Engineer: The target is a heme-degrading domain-containing protein from Erysipelotrichales, possibly just one domain of it: MEELLQLEKDLSFISFDHEDAYHLGQMLVDKVNTQNLKPLRIRIVLNHDIVFQYLMNGKNGEEWLNRKQKTVEMFEHSSYYIWTCQETNHQYDKYLDDDSMAICGGGFPLIVNDEIIGCCIVSGLQHDQDHQIIVDCLKELKRKKEDL

The starting nanobody, numbered sequentially along the chain, is: EVQLVESGGGLVQAGDSLRLSCTASGRTLSFNPVAWFRQAPGKEREFVSVIFPESDTTDYADSVRGRFSISADSAKNTVYLQMNSLKPEDTAVYYCAVSPRPDYETPSLPERYRHWGQGTQVTVSS

Co-folded model of the target and the binder:
Amino acid sequence: MEELLQLEKDLSFISFDHEDAYHLGQMLVDKVNTQNLKPLRIRIVLNHDIVFQYLMNGKNGEEWLNRKQKTVEMFEHSSYYIWTCQETNHQYDKYLDDDSMAICGGGFPLIVNDEIIGCCIVSGLQHDQDHQIIVDCLKELKRKKEDL
Amino acid sequence: EVQLVESGGGLVQAGDSLRLSCTASGRTLSFNPVAWFRQAPGKEREFVSVIFPESDTTDYADSVRGRFSISADSAKNTVYLQMNSLKPEDTAVYYCAVSPRPDYETPSLPERYRHWGQGTQVTVSS
């Protein structure tokens, strides 16, 4: 649990704009194609606006994106951290039958200067793999931005 | 209120096929894992198959793998179990169940499922 909270801090940014969101979305698509993963649903939200959304071939509907986004926005952590808290401490029992949310991996807050300004949402793999692909792409994006 | 209704059971001969349906009201089946379980007289409820709607993946008990196929029709809010090459050992009451959790953890445990149907009888004669 503490490791997942530290990960959110480690993957925070000094700046994150719409161009960064577009690149992150492309990186996610590229990772699926290069690793021969199952297709994804992808959404990136900044300041309550969807600034990137892409449903890869074979995926339909945005309900999973809506559910994971609400989970991140309401609880202000990655949805995998929320899932871990539920598995360990039963912290979210009253939300288990709430179809408007999804307590599982694949949602990650976008943090700029210690403030949550949006989220990156992925759906289509096992939930821990949905989480991990976001983490991997955020690490890569952060490294590229810091080299500039 | 969540209600699950199974249908499609019956009496068949060994080697025949049947297709079971599980239709839901009060909950969208495409949001969380849906499983089939079965219970023969005097035995514990046994896992048969599960579908994970987020990733469109399926899993099966070893005793039915290759003979049974689970699928979903989200427009009809229905999950199907196609049962081919039926054996007398497949005789049981078949139940569908819906998990309150979207994750893949422990799908074979009945405890993971909150809402259950009433069951449909499948009888396979020699």

Analyst: All structures and binding outcomes here come from a model, and none is measured.

Engineer: What does T28N+N32E do in the binder's CDR1? T28 has no stable contact, while N32 hydrogen-bonds to target R67.

Analyst: The mutant is predicted to bind worse, and its placement on the target is uncertain. Glutamate could pair with R67, but may be repelled by target D99 nearby. The two mutations can't be judged separately.

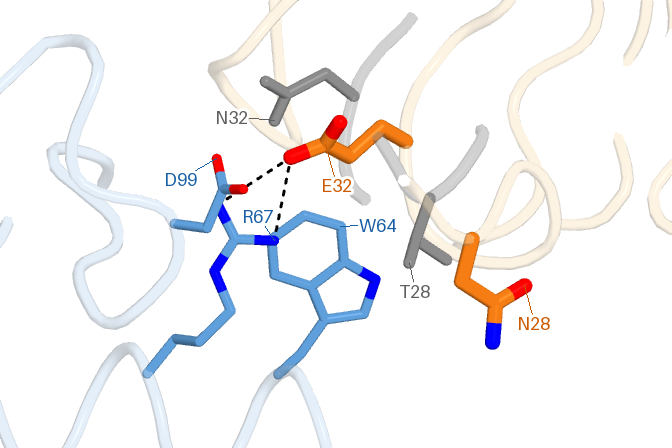
T28N+N32E near target W64, R67 and D99, with old side chains gray, new ones orange and target residues blue. Dashes in these pictures mark polar contacts in a single prediction; the description keeps to bonds found in a majority of the models.

Engineer: And E54G+D56Y, in CDR2? E54 forms a salt bridge with target K68, hydrogen-bonds to S123, lies against W64 and makes backbone hydrogen bonds to R41 and K59. D56 pairs with target K59.

Analyst: That is computed to be strongly unfavorable, with no reliable pose. Both acids that pair with target lysines are removed, which probably costs the loop its anchoring.

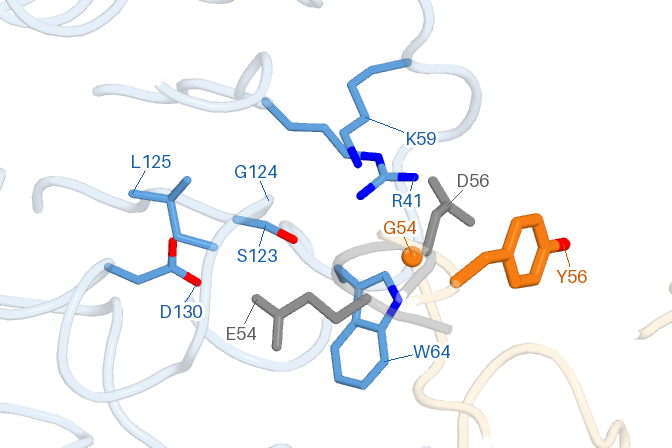
E54G+D56Y near target R41, K59, W64 and S123.

Engineer: What about E54W+S55G? Next to that glutamate, S55 rests on target L125 and hydrogen-bonds to K38 through its backbone.

Analyst: It is far inferior by the score, and the model can't settle on a complex. Tryptophan may be too bulky for the glutamate's site, and glycine may loosen the loop.

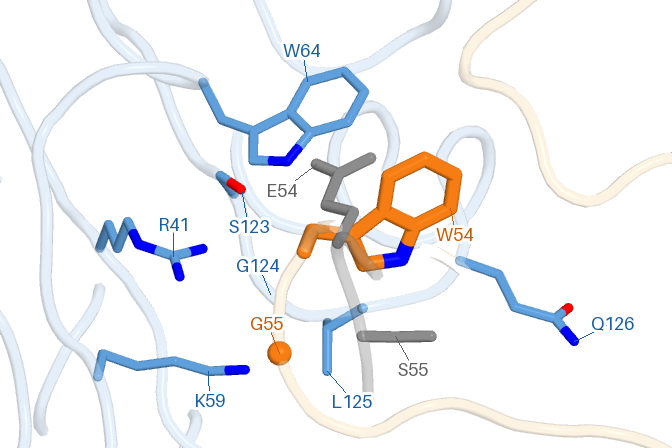
E54W+S55G near target W64, S123 and L125.

Engineer: How does F31E+S55T fare? F31 lies against target E63 and D99, with a backbone hydrogen bond to R67, and S55 touches target K38 and L125.

Analyst: The predicted effect is strongly negative, leaving no trustworthy pose. An acid between two target acids plausibly repels them, though threonine's branching could also contribute.

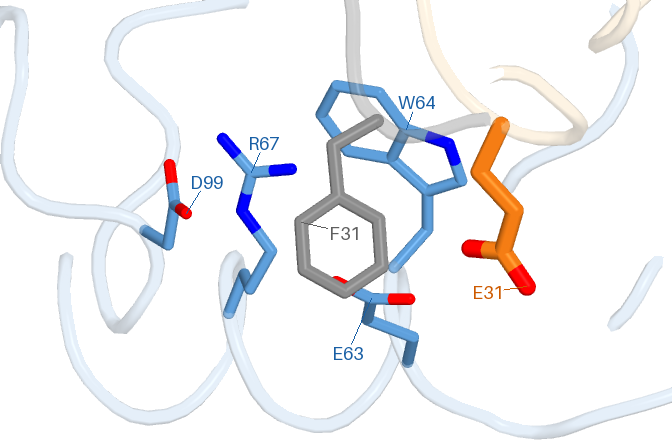
F31E near target E63, R67 and D99.

Engineer: Suppose F31A alone removes the ring that meets target E63 and D99.

Analyst: Predicted binding is about the same, and the working design keeps F31. Alanine loses the packing but retains the backbone hydrogen bond to target R67, suggesting that the ring is dispensable here.

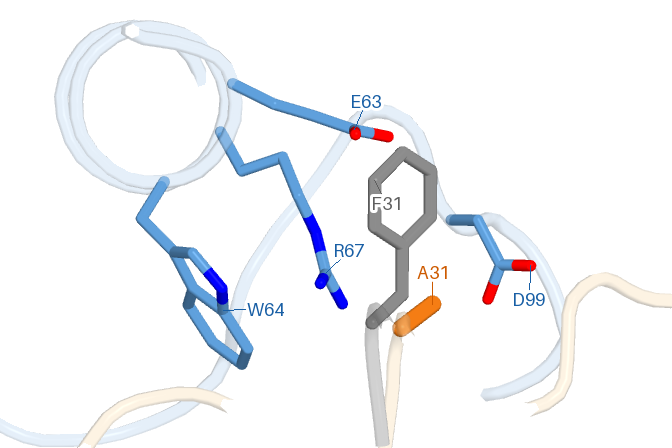
F31A near target E63, R67 and D99.

Engineer: What does S55N do, replacing the serine beside target K38 and L125?

Analyst: It is computed to be unfavorable. Asparagine only grazes target K38, K59 and the stretch from G124 to Q126, and binder D56 loses its salt bridge to K59. Contacts gained elsewhere, including one from binder E54 to the backbone of target G124, apparently don't compensate.

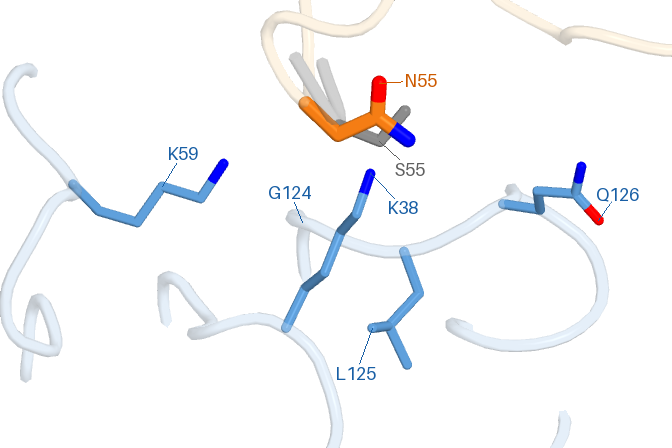
S55N near target K38, K59, L125 and Q126.

Engineer: And E54L by itself? Besides pairing with target K68, the glutamate sits close to the like-charged D130.

Analyst: This mutant is predicted to bind worse, with its position unresolved. Leucine would avoid that repulsion but can't bond to target K68 or S123. I infer that those polar interactions outweigh the awkward neighbor.

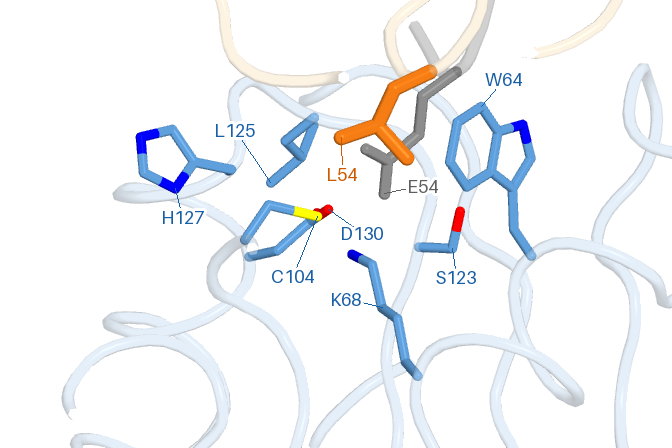
E54L near target K68, S123 and D130.

Engineer: F31L+E54R changes the ring by target E63 and D99 and reverses the charge facing target K68. What happens?

Analyst: The result is much inferior by the score, with no dependable binding mode. Since position 31 tolerates alanine, I suspect the arginine, which would repel K68, but leucine isn't tested separately.

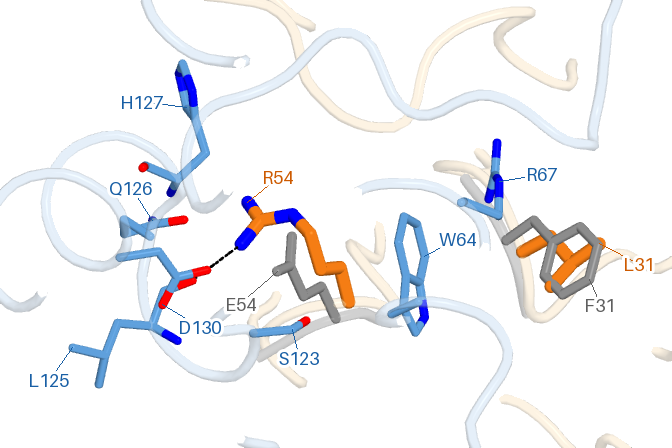
F31L+E54R near target W64, R67, S123 and D130.

Engineer: What about R27M? That CDR1 arginine forms salt bridges with target D97 and D99.

Analyst: The predicted effect is roughly neutral, so R27 stays. Methionine finds no lasting contact. Perhaps the salt bridges contribute little because water competes for those charges.

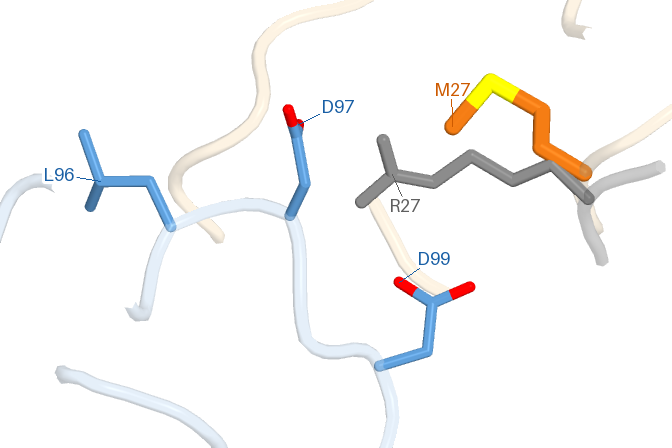
R27M near target L96, D97 and D99.

Engineer: And E54Y+T57Y? E54 bonds to target K68 and S123, whereas T57 just brushes target K38.

Analyst: The pair is predicted to bind much worse, and no convincing complex emerges. Tyrosine has a hydroxyl but lacks the charge to pair with K68, and either ring might crowd the loop.

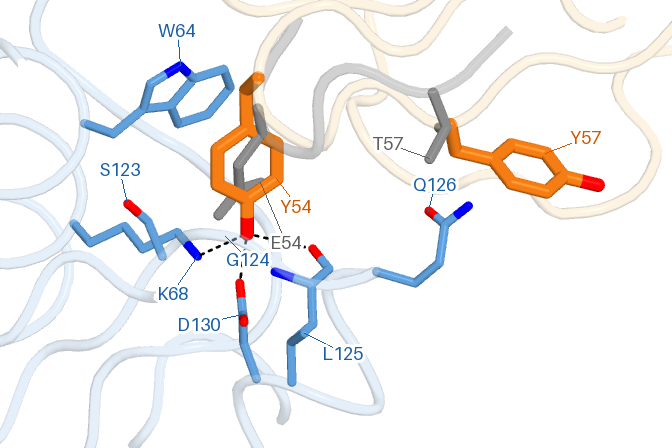
E54Y+T57Y near target W64, K68, S123 and Q126.

Engineer: How about F31H+E54K, replacing the ring beside target E63 and the acid paired with target K68?

Analyst: It is computed to be highly unfavorable, and its docking is uncertain. Lysine would bring a positive charge up to K68, a likely problem, while histidine's share is unknown.

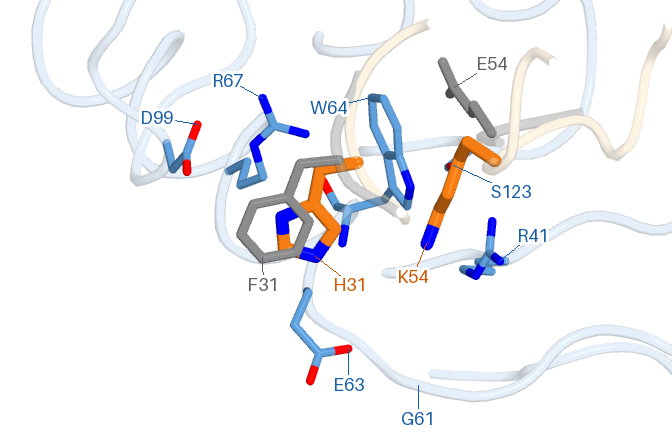
F31H+E54K, laid onto the earlier design's pose, near target R41, E63, W64 and R67.

Engineer: In CDR3, D103 hydrogen-bonds to target W83, lies against W83 and H127, and sits near E87. What does D103Y do?

Analyst: It is predicted to bind far better and becomes the working design. Y103 contacts target C104 and H127 and hydrogen-bonds to W83 through its backbone. The likely benefits are a ring filling this site and relief of the repulsion with E87. Binder S55 and T57 also gain hydrogen bonds to target Q126, although binder E54 and D56 lose their bonds to K59.

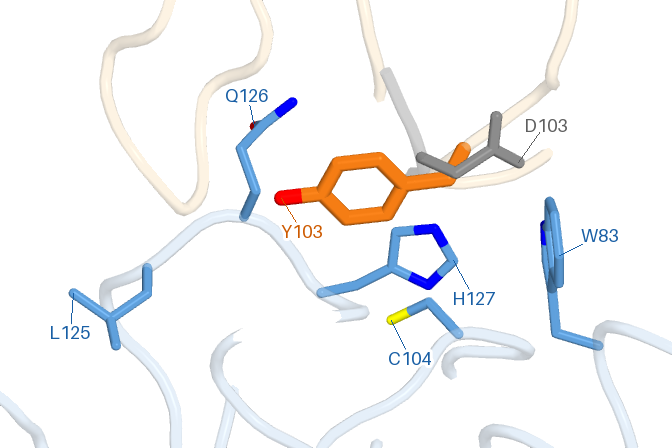
D103Y near target W83, C104 and H127.

Engineer: On that background, what about R27F+S55D? R27 pairs with target D97 and D99, and S55 contacts target K38, L125 and Q126.

Analyst: The predicted effect is strongly negative. F27 hardly reaches D97. D55 gains a salt bridge to K38 but gives up L125 and Q126. Binder F31 also loses its bond to target R67, and both F31 and N32 lose contact with D99. Disturbed CDR1 contacts may matter, though neither mutation can be singled out.

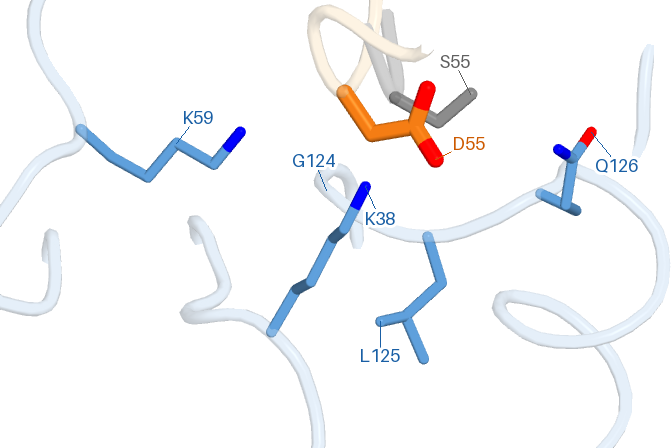
S55D near target K38, L125 and Q126.

Engineer: And F31Y+R101L? F31 now lies against target E63, R67 and D99. R101, in CDR3, rests on target Q86 and L96 and pairs with E87.

Analyst: This is superior by the score, and both mutations enter the working design. Y31 keeps the same contacts. L101 retains Q86 and L96 and adds target I103, while binder R112 takes over the pairing with E87. Leucine plausibly suits this hydrophobic patch, but the credit belongs to the pair.

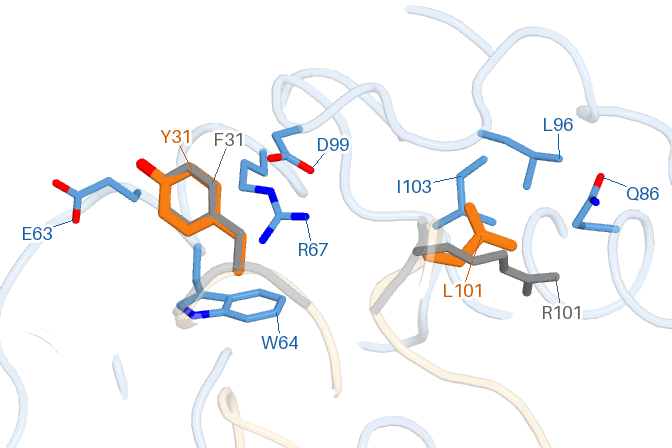
F31Y+R101L near target E63, R67, L96 and I103.

Engineer: What does S55N+Y104R do? S55 touches target K38, L125 and Q126, and Y104 only skims target E87 and L96.

Analyst: It is computed to be favorable, so the working design takes both. R104 forms a salt bridge with E87, and N55 hydrogen-bonds to Q126 and the backbone of L125. S55N alone was unfavorable in the starting design, so either the arginine drives the gain or the intervening mutations make asparagine a better fit.

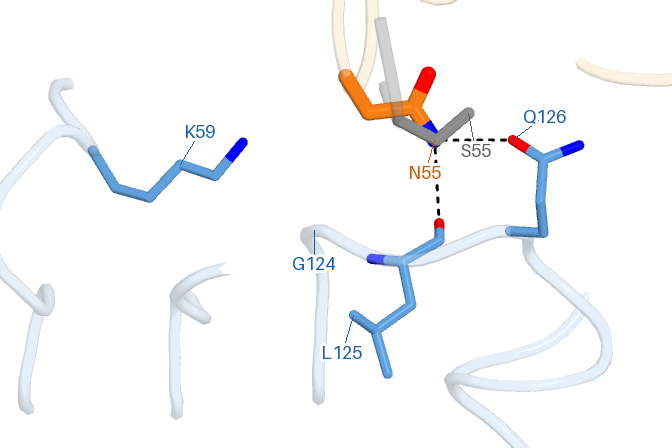
S55N near target G124, L125 and Q126.

Engineer: And S99T? That CDR3 serine makes only glancing contact with target D97.

Analyst: The mutant is predicted to bind worse, so S99 stays. Threonine has no consistent target contact, yet binder N32 loses its hydrogen bonds to target R67 and D99, and Y31 leaves E63. The added methyl may shift the neighboring CDR1, though the contacts don't establish how.

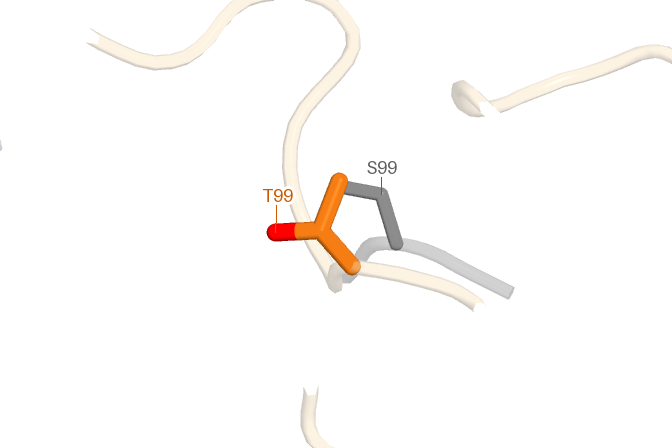
S99T, with no target residue close enough to be drawn.

Engineer: Which design comes out best overall?

Analyst: The one carrying F31Y+S55N+R101L+D103Y+Y104R, which has a confidently modelled interface and is predicted to bind far better than the start: EVQLVESGGGLVQAGDSLRLSCTASGRTLSYNPVAWFRQAPGKEREFVSVIFPENDTTDYADSVRGRFSISADSAKNTVYLQMNSLKPEDTAVYYCAVSPLPYRETPSLPERYRHWGQGTQVTVSS

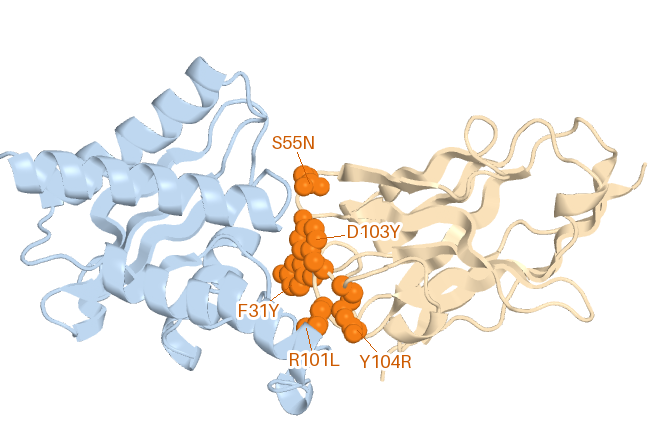
The final complex, with the target pale blue, the binder pale orange and the side chains that differ from the start as orange spheres.

Engineer: So what does this target want from a binder?

Analyst: In CDR2, the predictions favor glutamate at binder position 54, facing target K68 and S123. Every mutant replacing it fares worse, although only leucine is tested alone. Neutral polar residues at 55 and 57 bond to target Q126, with asparagine's value at 55 uncertain.

In CDR3, the clearest preference is tyrosine over aspartate at 103, against target C104 and H127. Binder P100, L101 and P102 supply hydrophobic packing across target L96, I103 and W64, and arginine at 104 complements target E87. The support for L101 and R104 comes only from paired mutations.

In CDR1, the modelled interface keeps N32 bonded to target R67 and D99. Position 31 carries tyrosine, but the starting design tolerates alanine there, as it does methionine at 27.

The predictions argue against losing the acid at 54, keeping one at 103 or adding a branch at 99. More tentatively, they disfavor acids at 31, 32 and 55.